User: The target is a bacterial 4Fe-4S ferredoxin-type domain-containing protein, and the starting design is a 64-residue minibinder.

Target: MSNYAIITDLNRCTGCLACTVACKAINGVDVGNFWIKTLRVGPHPIEGGSGTYPDVEMYFLPVQCQHCENPECVKVCPTEASHVAADGTIQIDKDKCIGCQFCAMACPYGVRYLNEEERVVEKCTLCEQRISQGELPQCVAQCGARARFFGDLDQGVANFEAPAHPDSPGCQYDEMTKTRVKLKDYVEAFTENDIHHLTNKGNDPKIMYLLREGRKWRE

Starting binder: VKVILIEKAKEVFGEDSEETKKFAELLLTEEYEELFNFLTDYFFTNGRSEEKLDLLEEFVEVFI

Co-folded model of the target and the binder:
């Protein structure tokens, strides 16, 4: 059994939206809908600065389904279309979904929407079709900053993987998914206090965000 | 919608710049993948600003 998640190094994330575009391409996400959407956090006053531009800081926060350990969306689903898969991911059986959207209302992060044409709810699947074959989620594979790492929580976050790539702007990363780097070998030392989750309302979100010294986690 | 976005590109790149011409050409010919790659390569090379991020986000939200 596995317990899959993603960690994103927010100190490296550039807000380029490559993860969003890659997700839409591989999953066939319609124009105007998003399974991952990047928020801007800040600008915040820099400690000791004027509190106005340029003495502010900001970071980017890619938000997707958190594939929660205690998912409220599963508990409220009347047909069991929303369920916990064997790999720890949260999935939607489209054949059982009736489009009621109770799951979307129950999700604290707003990551579910009704696909009006198919009349079923959609969200990030953690690229089940890829990870079931030993591949990386497409948002991890195509991150230009190499900020996103994927792995099994049972194997430890430090062992989460991203594609290896040359350190160059605009590099296409698809062919780089064949060779991988681990978080512990790519990111300088971090502590448990540097790892953050979206607000936990008892649902226990699994997706993680690494934000290191000098940056304020979400206001 | 395309006209509004081209006007934003003029503010970001300069009205008569090669970058504005390329942006407009790729948008009007609907070469969206190439336009996305152009914008992200430019921002990697030339840094980010609120105006550049707004341009990229609006392009992605409306056309991708």
């Amino acid at each position: 059994m596995s317990n899959y998640a993603i960690i994103t190094d927010l100190n490296r994330c550039t807000g380029c939206l490559a993860c969003t575009v890659a997700c839409k391409a591989i999953n066939g996400v319609d124009v105007g809908n998003f399974w991952i959407k990047t928020l801007r956090v800040g600008p915040h006053p820099i400690e000791g600065g004027s509190g106005t531009y340029p003495d502010v800081e900001m970071y980017f926060l890619p938000v997707q389904c958190q594939h929660c350990e205690n998912p409220e969306c599963v508990k409220v689903c009347p047909t069991e279309a929303s369920h916990v898969a064997a790999d720890g991911t949260i999935q939607i059986d489209k054949d059982k979904c009736i489009g009621c959207q109770f799951c979307a209302m129950a999700c604290p992060y707003g990551v579910r929407y009704l696909n009006e044409e198919e009349r079923v709810v959609e969200k990030c699947t953690l690229c089940e079709q890829r990870i079931s074959q030993g591949e990386l989620p497409q948002c991890v594979a195509q991150c230009g900053a190499r900020a996103r790492f994927f792995g099994d929580l049972d194997q430890g976050v430090a062992n989460f993987e991203a594609p290896a790539h040359p350190d160059s702007p605009g590099c296409q990363y698809d062919e780089m998914t064949k060779t991988r780097v681990k978080l512990k070998d790519y990111v300088e030392a971090f502590t448990e206090n540097d790892i953050h989750h979206l607000t936990n309302k008892g649902n226990d979100p699994k997706i993680m965000y690494l934000l290191r010294e000098g940056r304020k986690w979400r206001e | 919608v395309k006209v509004i976005l081209i006007e934003k590109a003029k503010e970001v790149f300069g009205e008569d710049s090669e970058e504005t011409k390329k942006f407009a050409e790729l948008l009007l010919t609907e070469e969206y993948e190439e336009l996305f790659n152009f914008l992200t390569d430019y921002f990697f090379t030339n840094g980010r600003s609120e105006e550049k991020l707004d341009l990229l986000e609006e392009f992605v939200e409306v056309f991708i």

How does the binder sit?

Expert: All structures and binding outcomes here are computed predictions, with no assay behind them. The binder mainly uses its third and fourth helices. Its F36, L56, V60 and I64 cover a largely hydrophobic target patch spanning C16, L17, A18 and V21, while F44 rests on target P169 and L53 on target R40 and F60. Binder D54 and E57 form salt bridges with target R40, and E61 forms one with target K37.

User: What does D54→T do to the binder?

Expert: Predicted affinity falls. D54, in helix 4, pairs with target R40, whereas the threonine variant has no reliable placement on the target. Short, branched threonine may reach the arginine poorly and suit the helix less well. The start remains the incumbent, the best design so far.

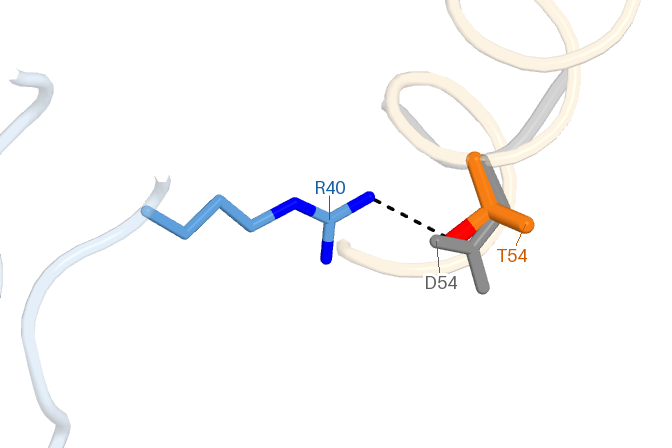
D54→T beside target R40, with the old side chain gray, the new one orange and target residues blue. Dashes in these pictures mark polar contacts in a single prediction; the discussion ignores those that don't recur across predictions.

User: And R48→F?

Expert: This variant scores above the start and becomes the incumbent. In the loop between helices 3 and 4, R48 lies against target T14 and hydrogen-bonds to its backbone. Phenylalanine gives up that bond but covers both T14 and C16. Binder F44 also gains contact with C16, while L56 loses target L17. This patch seems to reward nonpolar coverage more than the hydrogen bond.

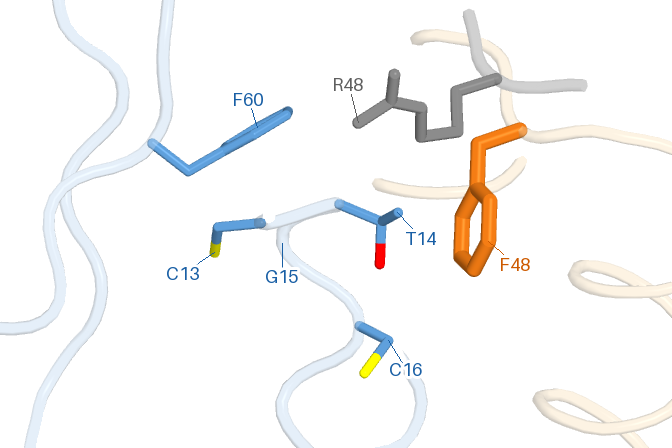
R48→F with target C13, T14, G15, C16 and F60.

User: What about I64→F, at the C-terminus?

Expert: Predicted affinity rises, and the edit is carried forward. Both residues sit against target V21 and K24, but F64 adds a backbone-to-backbone hydrogen bond with target G32, while binder E61 loses contact with target F34. The broader ring may settle the chain end where that bond can form.

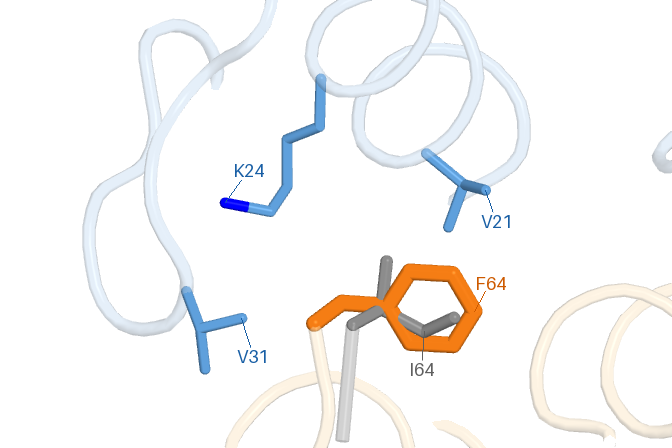
I64→F with target V21, K24 and V31.

User: How does L56→F fare?

Expert: It scores far below the incumbent. L56, in helix 4, nestles against target C16, and with phenylalanine the complex has no dependable predicted arrangement. The space probably cannot accommodate a rigid ring.

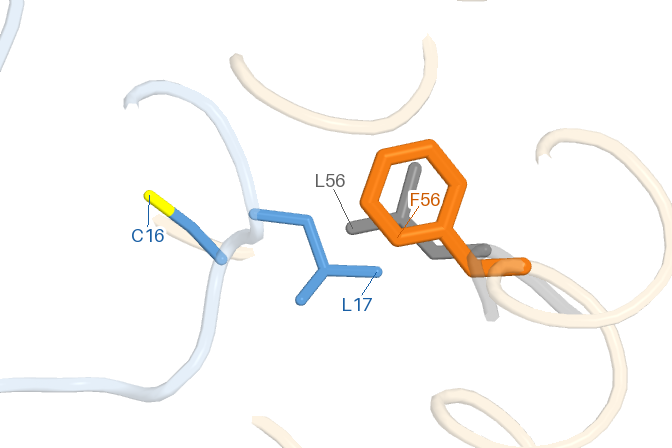
L56→F with target C16 and L17.

User: What happens with E33→M?

Expert: It outperforms the incumbent in silico and replaces it. E33, in helix 3, has no lasting target contact, whereas methionine reaches target V21. Exchanging a charge for a flexible nonpolar chain plausibly extends the hydrophobic interface.

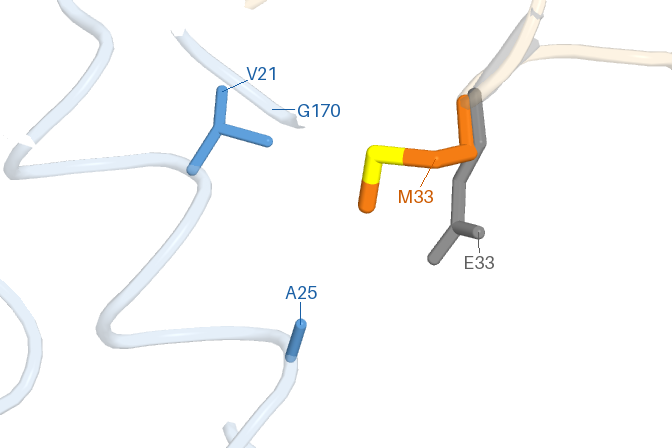
E33→M with target V21, A25 and G170.

User: And F36→W?

Expert: Predicted affinity falls sharply. In the incumbent, F36 reaches from helix 3 to target L17, A18, V21 and P169. The tryptophan variant cannot be placed with confidence, suggesting that its larger ring system overfills this site.

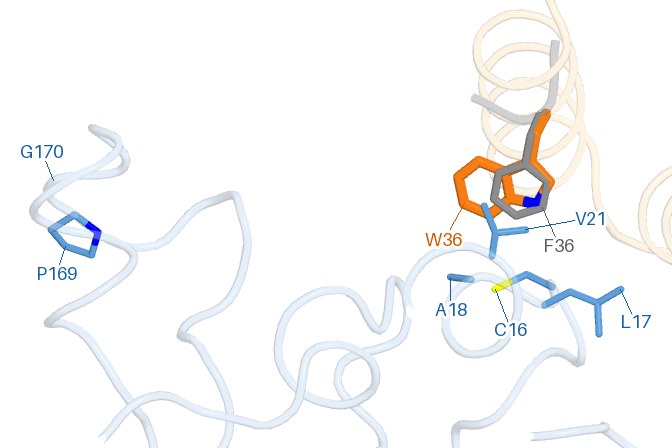
F36→W with target C16, L17, A18, V21, P169 and G170.

User: What does N37→S change?

Expert: Predicted affinity is essentially unchanged, so the incumbent stays. N37, in helix 3, only grazes target P169 and C171, and serine has no persistent contact. Those glancing contacts appear to contribute little.

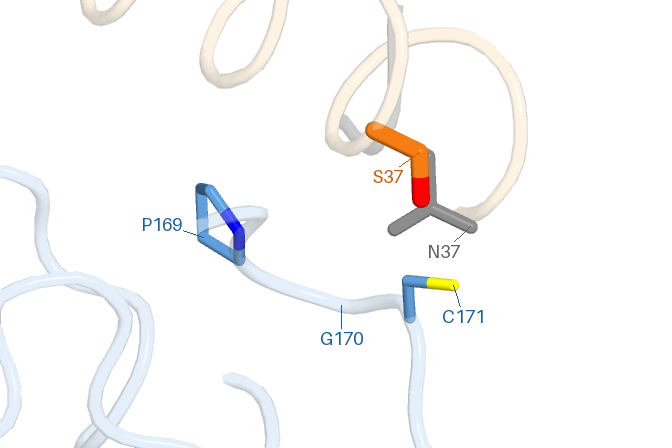
N37→S with target P169, G170 and C171.

User: How about L56→H?

Expert: It underperforms the incumbent in silico. Histidine keeps leucine's contact with target C16, hydrogen-bonds to that residue's backbone and also touches L17. The added contacts do not explain the decline, though burying a polar ring may cost more than the bond returns. Neither ring tried here matches leucine.

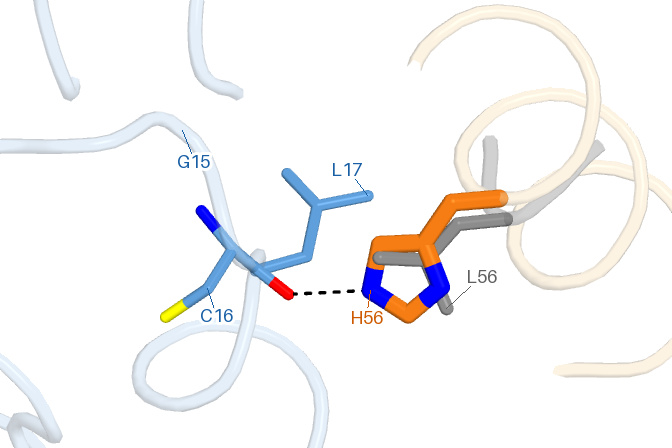
L56→H with target G15, C16 and L17.

User: What comes of F64→Y?

Expert: The variant scores far below the incumbent. Tyrosine retains the contacts with target V21 and K24 and the backbone bond to G32, and it adds a backbone hydrogen bond to K24. The contacts do not account for this loss. The extra hydroxyl may be poorly accommodated, but that is a guess.

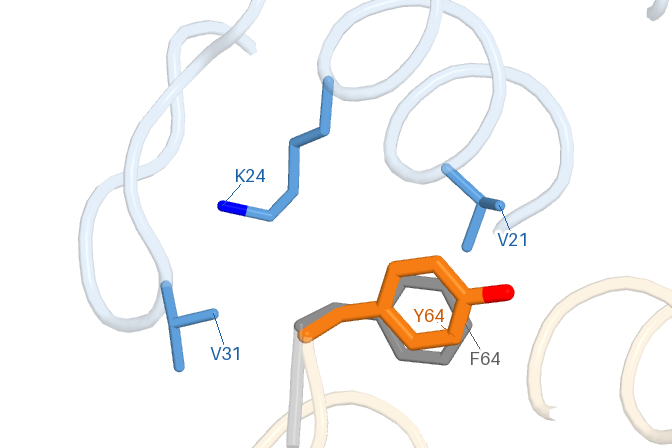
F64→Y with target V21, K24 and V31.

User: And L53→V?

Expert: The two designs score about level, and leucine stays. In the incumbent, L53 in helix 4 meets target G15 and F60, while valine meets only F60. A smaller branched hydrophobe appears sufficient.

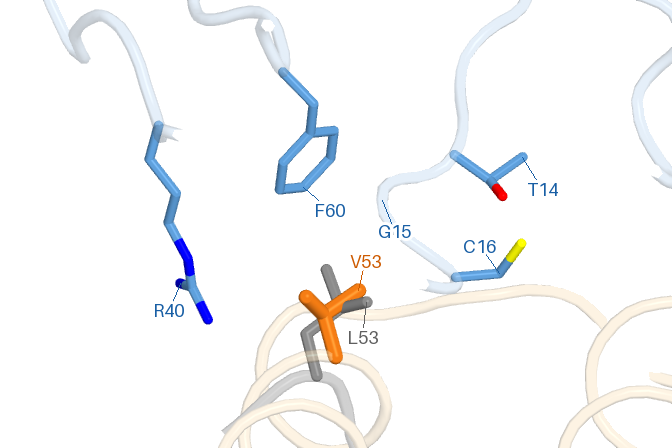
L53→V with target T14, G15, C16, R40 and F60.

User: What about F36→L?

Expert: Predicted affinity falls steeply. In place of phenylalanine's fit against target L17, A18, V21 and P169, there is no trustworthy bound model. Leucine is nonpolar too, so the site probably also depends on the ring's size and flat shape.

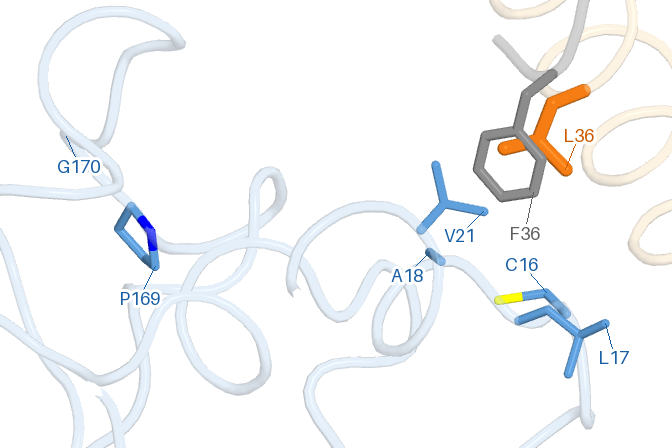
F36→L with target C16, L17, A18, V21, P169 and G170.

User: And F36→H?

Expert: It underperforms in silico by a wide margin. Histidine keeps target A18 and V21 and hydrogen-bonds to the backbone of C16, but loses L17 and P169. A smaller, polar ring seems a poor substitute on this hydrophobic surface. Together, the substitutions here suggest a close fit to phenylalanine.

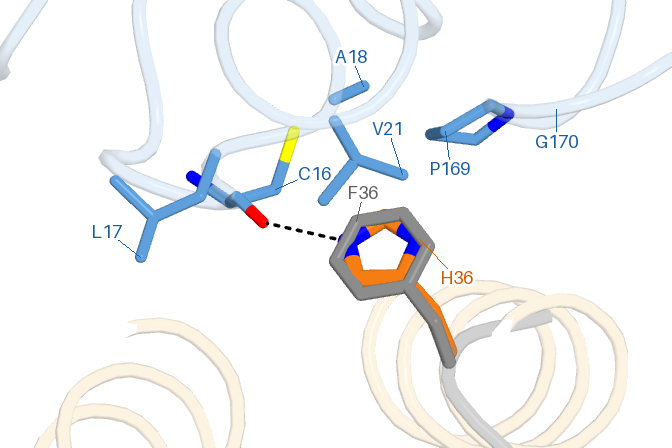
F36→H with target C16, L17, A18, V21, P169 and G170.

User: How does F48→I compare?

Expert: It scores far below the incumbent. Phenylalanine covers target T14 and C16, whereas isoleucine only brushes T14. Binder F44 also loses target G144, although L53 gains target R40. Hydrophobicity alone seems insufficient, and the loop probably needs the ring's reach.

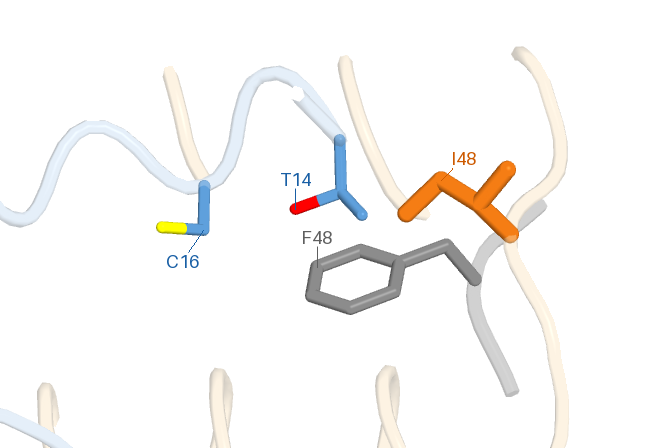
F48→I with target T14 and C16.

User: What does D54→N do?

Expert: Predicted affinity holds roughly steady, and aspartate stays. The salt bridge with target R40 becomes a hydrogen bond. Asparagine preserves aspartate's shape, so a well-placed polar group may matter more than charge. That would fit the threonine result, though it comes from an earlier incumbent.

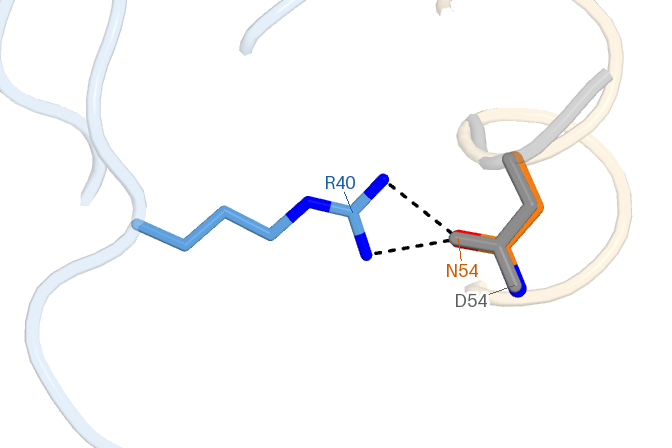
D54→N with target R40.

User: And L53→A?

Expert: Predicted affinity falls. Alanine still touches target F60 but loses G15, and binder E57 loses its contact with target L17. Valine also gives up G15 without a clear penalty, so the likelier cause is too little nonpolar bulk to support the surrounding interface.

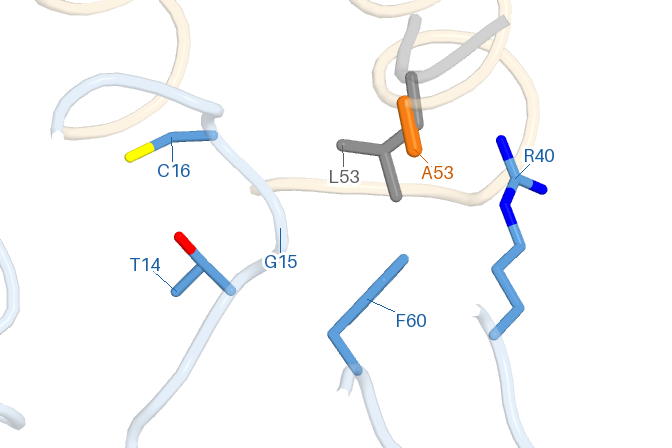
L53→A with target T14, G15, C16, R40 and F60.

User: What is the result of F44→Q?

Expert: The variant scores far below the incumbent. There, F44 in helix 3 lies across target C16, G144 and A145, while glutamine only skims G144. A flexible polar chain probably cannot cover these small residues as a flat ring does.

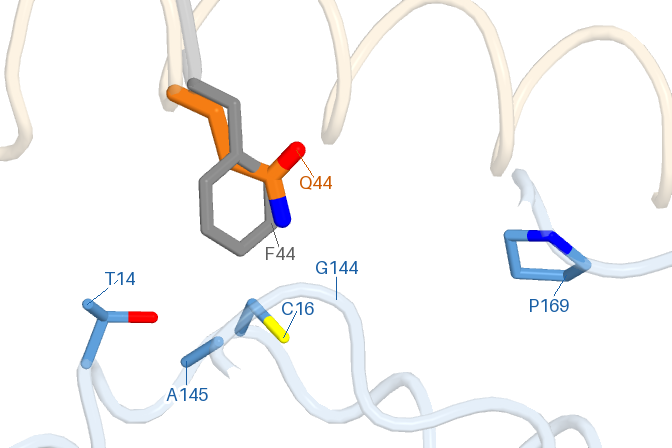
F44→Q with target T14, C16, G144, A145 and P169.

User: And S49→T?

Expert: Predicted affinity shows no clear change, and the incumbent stays. Neither serine nor threonine at this loop position keeps contact with the target, so the added methyl group presumably has little to act on.

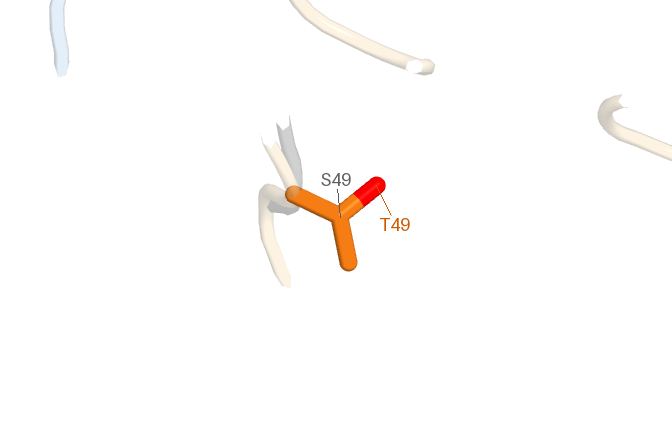
S49→T, with no target residue near enough to be drawn.

User: Which design is best overall?

Expert: The one carrying E33→M/R48→F/I64→F. It scores far above the start, and its interface is predicted with confidence.

Final binder: VKVILIEKAKEVFGEDSEETKKFAELLLTEEYMELFNFLTDYFFTNGFSEEKLDLLEEFVEVFF

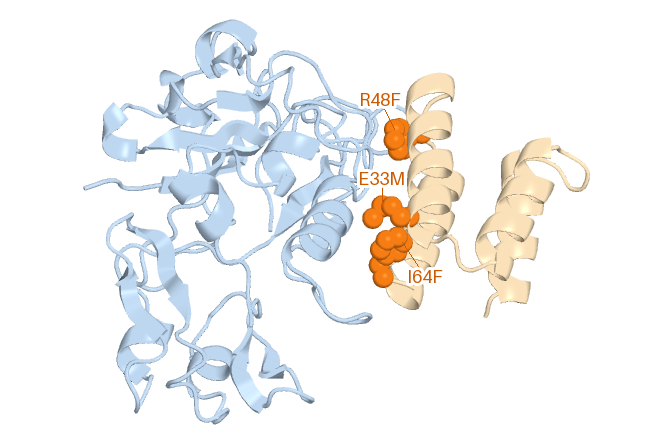
The whole final complex, with the target pale blue, the binder pale orange and the side chains changed by E33→M/R48→F/I64→F as orange spheres.

User: What does this target want from a binder?

Expert: The predictions favor well-fitted nonpolar coverage of the target surface from T14 to K24. On the binder, that means phenylalanine at 36 against target L17, A18, V21 and P169, at 44 against C16, G144 and A145, at 48 against T14 and C16, and at 64 against V21 and K24. They also favor methionine at 33 beside target V21, leucine at 56 on C16, and leucine or valine at 53 by F60.

Binder position 54 takes aspartate or asparagine facing target R40. Binder E57, V60 and E61 also make contacts but are untested, while positions 37 and 49 tolerate the small changes tried.

The predictions disfavor resizing F36, putting rings at 56, trimming 53 to alanine, and using threonine at 54, isoleucine at 48 or tyrosine at 64. They also disfavor polar replacements at 36, 44 and 56, even where these gain a hydrogen bond.